The target is a bacterial large polyvalent protein-associated domain-containing protein.

Target sequence: MGIEEILQRDSKYKYMLLGRMQSDCEYYLGFGNRNQSRLWAGNEEKQIEYMKQLYNSFDEDEKPQWLSMSQILDYARQMIPSAE

Starting antibody Fv, with heavy (HC) and light (LC) chains each numbered sequentially: VH: EVQLLESGGGLVQPGGSLRLSCAASGFTDDYYLLSWVRQAPGKGLEWVSSINPPVDSTYYADSVKGRFTISRDNSKNTLYLQMNSLRAEDTAVYYCARHDLRLGSKSGDASVWGQGTTVTVSS VL: QAVLTQPASLSASPGASASLTCTLRSGINVGEYVIYWYQQKPGSPPQYLLRYYSDKGKQQGSGVPSRFSGSKDASANAGILLISGLQSEDEADYYCMIIHSRRLVFGGGTKLTVL

The two are predicted to dock like this:
Amino acid sequence: MGIEEILQRDSKYKYMLLGRMQSDCEYYLGFGNRNQSRLWAGNEEKQIEYMKQLYNSFDEDEKPQWLSMSQILDYARQMIPSAE
Amino acid sequence: EVQLLESGGGLVQPGGSLRLSCAASGFTDDYYLLSWVRQAPGKGLEWVSSINPPVDSTYYADSVKGRFTISRDNSKNTLYLQMNSLRAEDTAVYYCARHDLRLGSKSGDASVWGQGTTVTVSS
Amino acid sequence: QAVLTQPASLSASPGASASLTCTLRSGINVGEYVIYWYQQKPGSPPQYLLRYYSDKGKQQGSGVPSRFSGSKDASANAGILLISGLQSEDEADYYCMIIHSRRLVFGGGTKLTVL
Repeated sequence: MGIEEILQRDSKYKYMLLGRMQSDCEYYLGFGNRNQSRLWAGNEEKQIEYMKQLYNSFDEDEKPQWLSMSQILDYARQMIPSAE
Repeated sequence: EVQLLESGGGLVQPGGSLRLSCAASGFTDDYYLLSWVRQAPGKGLEWVSSINPPVDSTYYADSVKGRFTISRDNSKNTLYLQMNSLRAEDTAVYYCARHDLRLGSKSGDASVWGQGTTVTVSS
Repeated sequence: QAVLTQPASLSASPGASASLTCTLRSGINVGEYVIYWYQQKPGSPPQYLLRYYSDKGKQQGSGVPSRFSGSKDASANAGILLISGLQSEDEADYYCMIIHSRRLVFGGGTKLTVL
């Protein structure tokens, strides 16, 4: 399922997926020893790009408390050493 | 209107086990975080564990990891905390709580707590 | 390095205002968090007062008087609970809390005395 199709899904689906993608990042940086095959999006750059787009797709009042854009950018910094 | 009711507290020896229950409606919504929070006599509030439906991802404070297990039974709208290898430092009032995880205002209280159940771990 | 820091005690006169602070440690930004506030009297469970994310993202708890309000001080990296028109019944412990990565993180609490 591509990002355009994902962004058209209901809020519950998008909420669940964003949570799964955060858990994948935590596993990747922890016990997963940077194994990209466990990332939902398949690689580090796509993972971060999809998380940003998912986060931004929520209206402000629907955004989750458990993940901020600052945290997504911190995942990017840790997962993609040359990230700008 | 949501109400939470804890049960299962009591007096137990060190090394013993107890299972706490929290009955409520509305636990299945993906927007809610279900938690156990404890308060030792004369102390502040301490987060113990959370579970996030429907995938039921679980989270634990370092002080209880490996000894406590949070779970729920969707068919009974009940949250559980299985406490094993209890220690004197686990003595506290245990509250269950439900929090709306969205940033904005919604109808109904975003934070709902039970009345608590007391666990005493003593020789 | 506590994540949330609250002063241990605060005193104020009846009819005055009290400003209770909840300071986040360096490395996390108050602007990104919903700050929850609770009142607790001896022998009772915590009572939800309100939460504050922004002026458009806030909620007063059911039955909580409007003299309780929340805000943020970005320069101090702090959430603020303002209690105006203090009454003797406002004497209690006050806790702040944030949700961070699905963990509930509590401040140490402030004992408010109304004299």

All structures and binding effects here come from computation rather than experiment.

What does HC L103R, in CDR-H3, do to the starting design?

Result: Predicted affinity increases, and this mutant becomes the incumbent, the design on which further substitutions are made. Leucine lies against target Lys63, Pro64 and Gln65. Arginine keeps the packing and backbone hydrogen bond with Lys63, and adds a salt bridge to target Glu60 and a hydrogen bond to Tyr55. Its long, positively charged side chain probably helps by reaching polar partners that leucine cannot use.

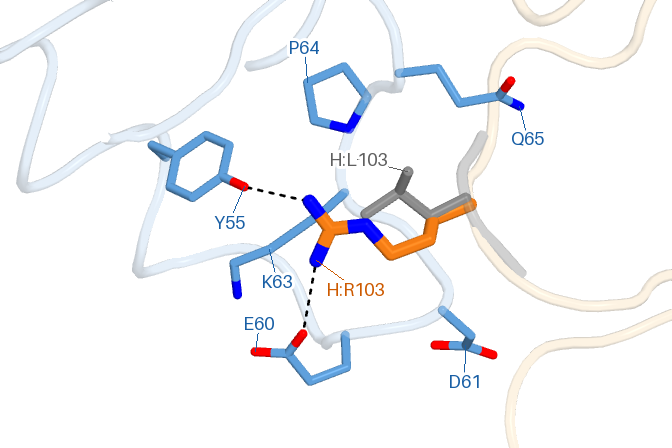
HC L103R, with the old side chain gray, the new one orange, and target residues including Tyr55, Glu60 and Lys63 blue. Throughout, dashed lines are the polar contacts of just the one model drawn; a bond that most other predictions lack is treated as absent in the text.

How does the neighboring substitution HC R102M fare?

Result: It ranks lower than the incumbent. Methionine preserves the backbone hydrogen bond to target Gln65 and touches Glu62, but HC Lys106 loses its salt bridges to target Asp61 and Glu62. Removing a positive charge may unsettle the loop beside this acidic stretch.

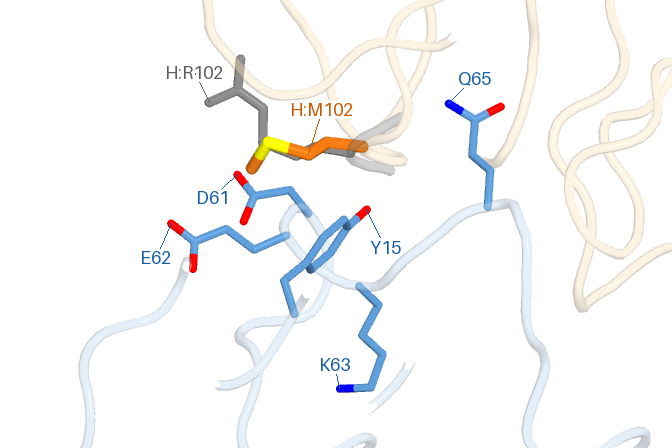
HC R102M beside target Asp61, Glu62 and Gln65.

What happens with LC G57I, in CDR-L2?

Result: This mutant is expected to be a much stronger binder and takes over as incumbent. Glycine has no lasting contact with the target, whereas isoleucine rests against target Glu60 and Asp61. Even charged residues offer carbon atoms for packing, and covering them plausibly extends the interface.

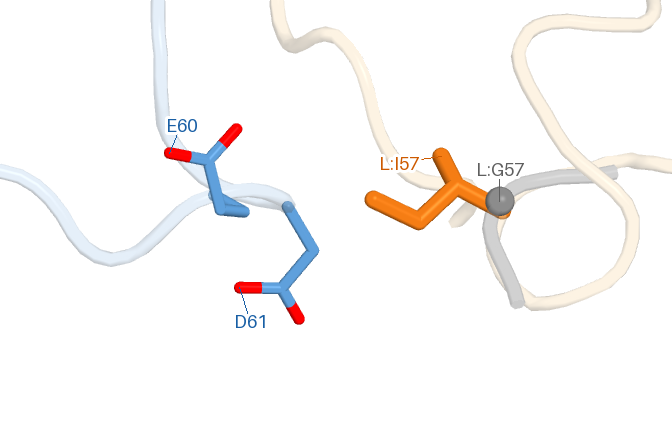
LC G57I with target Glu60 and Asp61.

What is the effect of HC V55I, in CDR-H2?

Result: The substitution is predicted to be tolerated, without gain, and is not kept. Valine only grazes target Met16, and isoleucine finds no consistent partner, so little seems to depend on this side chain.

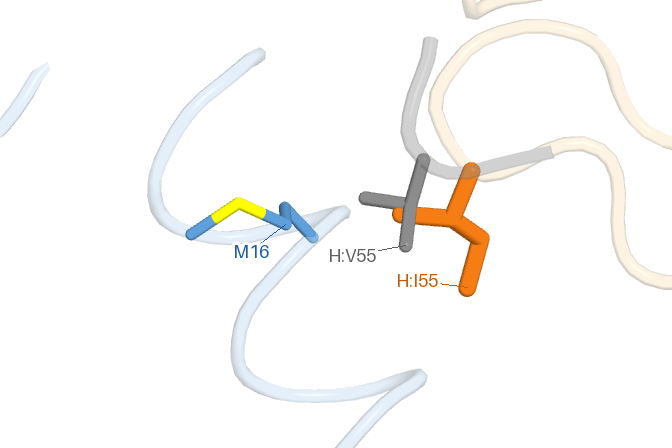
HC V55I near target Met16.

Where does LC R102Y, in CDR-L3, rank?

Result: It ranks about level with the incumbent, which stays. Tyrosine leans on target Trp66 as arginine does, suggesting that this contact needs no charge. Extra packing elsewhere, on target Ser11, Met16 and Ser70, brings no clear benefit.

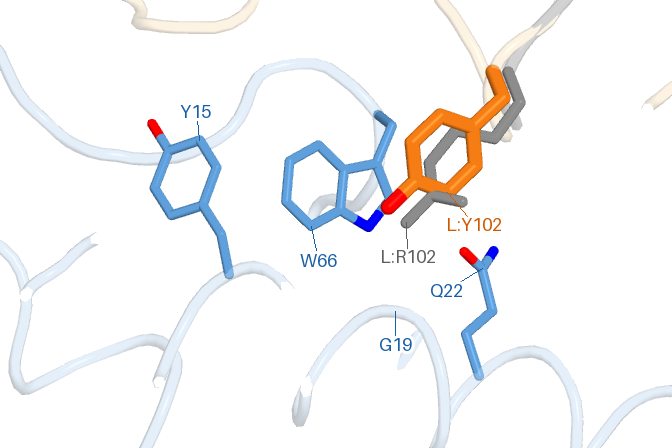
LC R102Y among target Tyr15, Gly19, Gln22 and Trp66.

How does the complex respond to LC I57F?

Result: The substitution is predicted to destabilize it, so isoleucine remains. Both side chains meet target Glu60 and Asp61, and the contacts do not explain the difference. A rigid aromatic ring may simply fit this surface less well.

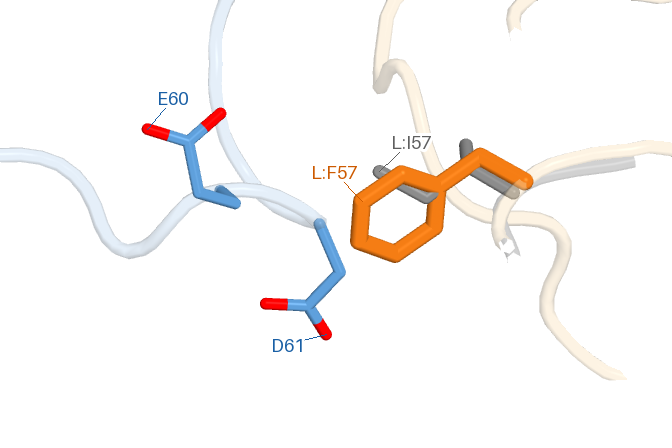
LC I57F beside target Glu60 and Asp61.

Does HC L101I, in CDR-H3, alter predicted affinity?

Result: Predicted affinity is essentially unchanged, and leucine is retained. Both isomers contact target Trp66 and pair backbone to backbone with Gln65. Isoleucine trades the other backbone hydrogen bonds, to target Tyr15 and Gln65, for packing against Tyr15, apparently an even exchange.

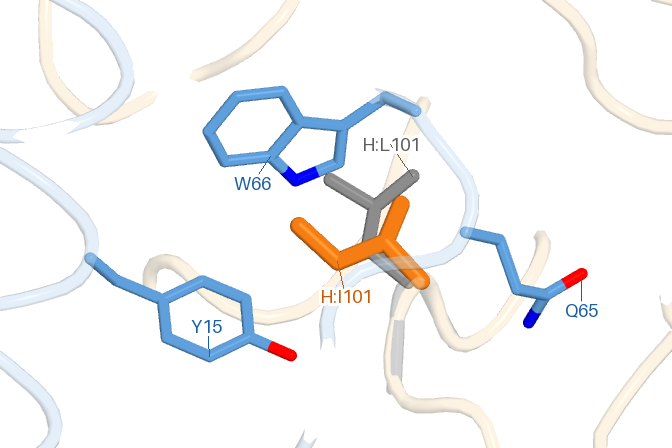
HC L101I with target Tyr15, Gln65 and Trp66.

What follows from HC R103Q?

Result: It is predicted to be severely damaging and is discarded. Arginine's links to target Tyr55, Glu60, Asp61 and Lys63 all disappear. The binder is modelled in a different pose, with glutamine making a backbone hydrogen bond to target Glu26 and touching Leu29. This suggests that arginine helps hold CDR-H3 at its site.

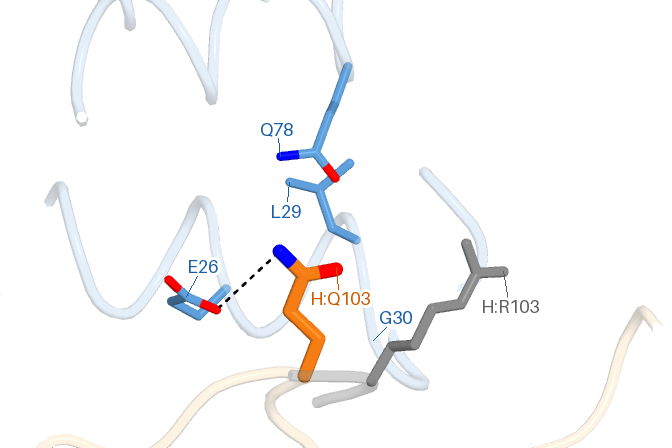
HC R103Q, with the old binder laid onto the new pose, near target Glu26, Leu29, Gly30 and Gln78.

How does HC R103I compare with the incumbent?

Result: It is expected to be a weaker binder, and arginine stays. Isoleucine maintains the backbone bond and packing with target Lys63, but its hydrocarbon side chain cannot bond to Tyr55 or Glu60. A new hydrogen bond from LC Tyr53 to target Glu60 seems insufficient compensation.

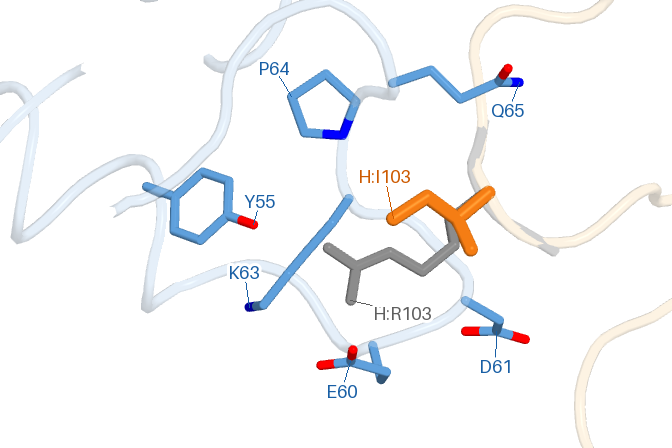
HC R103I with target Tyr55, Glu60 and Lys63.

What does HC N52F do in CDR-H2?

Result: It is predicted to stabilize the complex and joins the incumbent. Asparagine has no persistent target contact, while phenylalanine settles against target Trp66, which LC Arg102 stops touching. HC Tyr31 also gains contacts with target Ser11 and the Lys12 backbone, and HC Pro54 with target Tyr15. Packing between aromatic rings is a likely source of the gain.

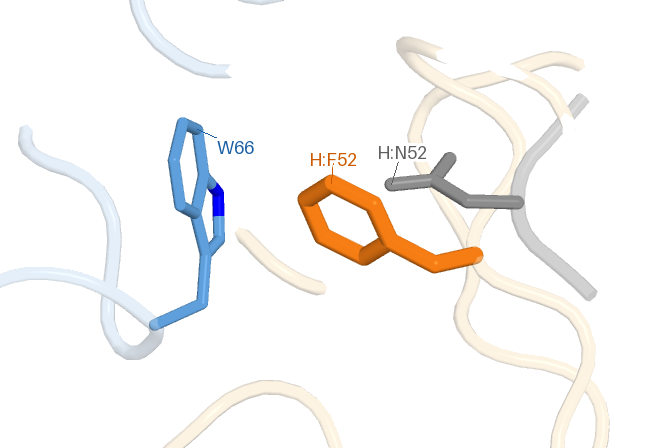
HC N52F beside target Trp66.

What is the outcome of HC F52S?

Result: Predicted affinity decreases, leaving the incumbent in place. Small, polar serine gives up the contact with target Trp66, and the contacts that HC Tyr31 and Pro54 gained alongside phenylalanine vanish. LC Arg102 returns to Trp66 but apparently cannot stand in for the ring.

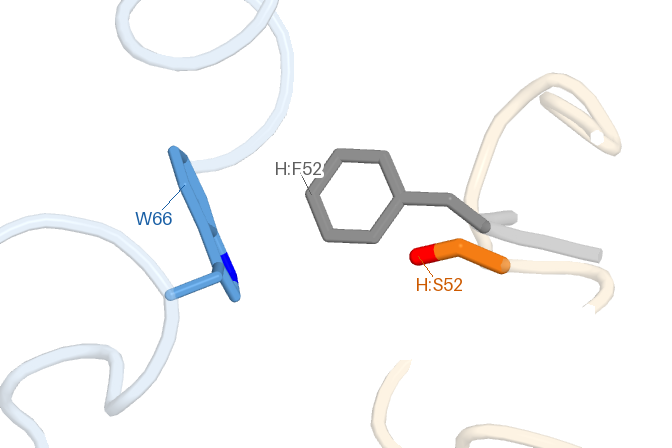
HC F52S near target Trp66.

How does LC V34A, in CDR-L1, perform?

Result: It is predicted to be tolerated, with no advantage, so valine is kept. Valine sits against target Gln65, which the shorter alanine only brushes. That packing seems to contribute little, perhaps because CDR-H3 and LC Tyr36 also hold this glutamine.

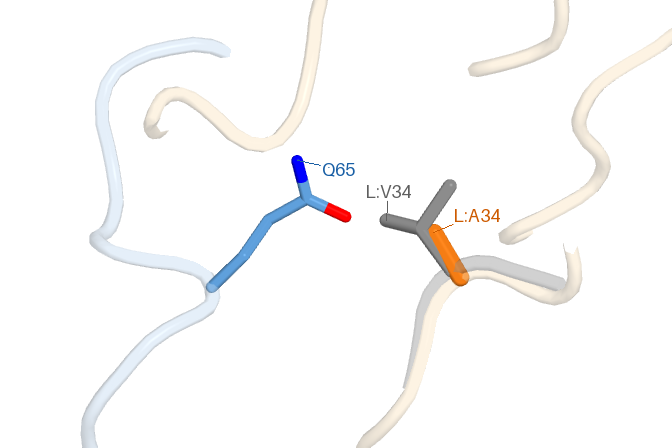
LC V34A with target Gln65.

Where does HC F52K place?

Result: The mutant ranks lower and is set aside. Lysine still reaches target Trp66, yet HC Tyr31 and Pro54 lose the same contacts as with serine. Merely touching the tryptophan appears insufficient, and a flexible, charged chain probably matches it less well than a flat ring.

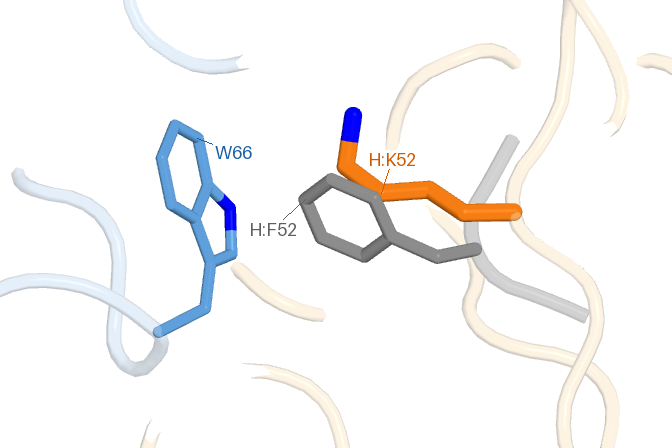
HC F52K beside target Trp66.

What comes of HC Y31F, in CDR-H1?

Result: Binding is expected to be about as strong as before, and the incumbent stands. Either ring lies against target Ser11, Lys12 and Tyr15. Removing the hydroxyl eliminates a hydrogen bond to the Lys12 backbone, which therefore looks dispensable.

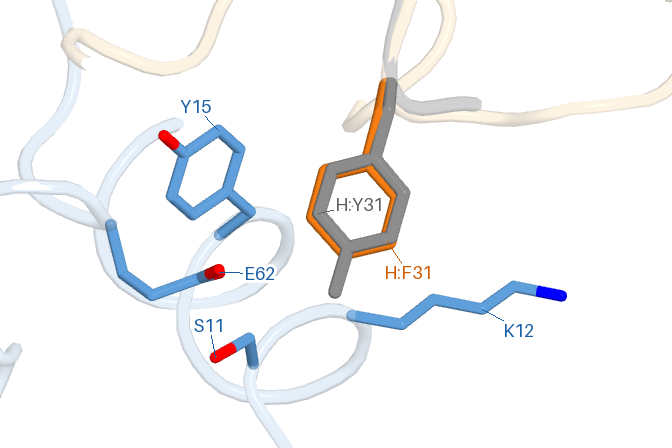
HC Y31F among target Ser11, Lys12 and Tyr15.

How does LC R102F fare?

Result: It ranks about the same and is not adopted. In this incumbent, arginine forms hydrogen bonds with target Gln22, Ser23 and the Gly19 backbone. Phenylalanine instead packs against target Gly19, Gln22 and Trp66, while CDR-H2 adds contacts with target Met16 and Gly19. The new packing may offset the lost bonds.

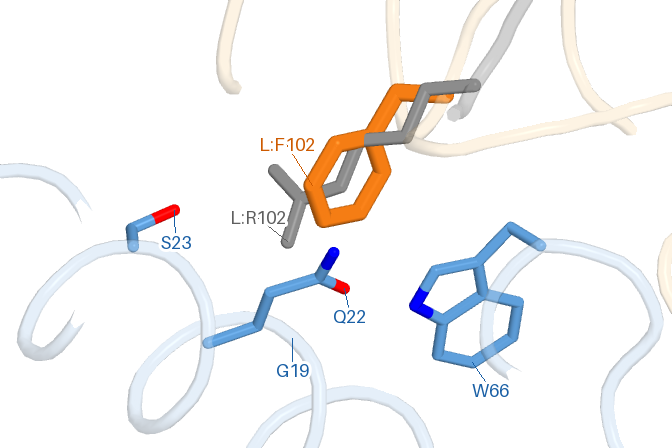
LC R102F with target Gly19, Gln22, Ser23 and Trp66.

The best design overall carries HC N52F/L103R and LC G57I. It ranks far higher than the start, and its interface is predicted with confidence.

Final sequence: VH: EVQLLESGGGLVQPGGSLRLSCAASGFTDDYYLLSWVRQAPGKGLEWVSSIFPPVDSTYYADSVKGRFTISRDNSKNTLYLQMNSLRAEDTAVYYCARHDLRRGSKSGDASVWGQGTTVTVSS VL: QAVLTQPASLSASPGASASLTCTLRSGINVGEYVIYWYQQKPGSPPQYLLRYYSDKIKQQGSGVPSRFSGSKDASANAGILLISGLQSEDEADYYCMIIHSRRLVFGGGTKLTVL

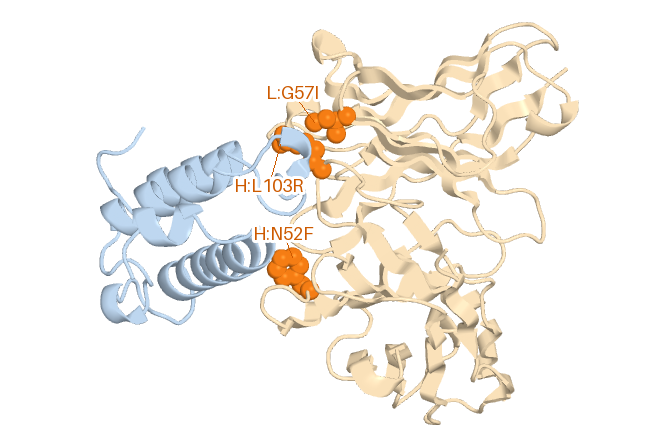
The whole final complex, with the target pale blue, the binder pale orange, and the side chains of HC N52F/L103R and LC G57I as orange spheres.

Against this target, the predictions favor a CDR-H3 whose backbone pairs with target Asp61, Lys63 and Gln65, and whose side chains bring positive charge to the acidic stretch from Glu60 to Glu62. HC Arg103 is central, supported by HC Arg102 and Lys106. They also favor branched, aliphatic isoleucine at LC 57 against target Glu60 and Asp61, and an aromatic ring at HC 52 against target Trp66.

Conservative changes at HC 31, 55 and 101 and LC 34, or aromatic residues at LC 102, make little predicted difference. The choices to avoid are the uncharged residues tried at HC 102 and 103, especially glutamine at 103, along with glycine or phenylalanine at LC 57 and small polar residues or lysine at HC 52.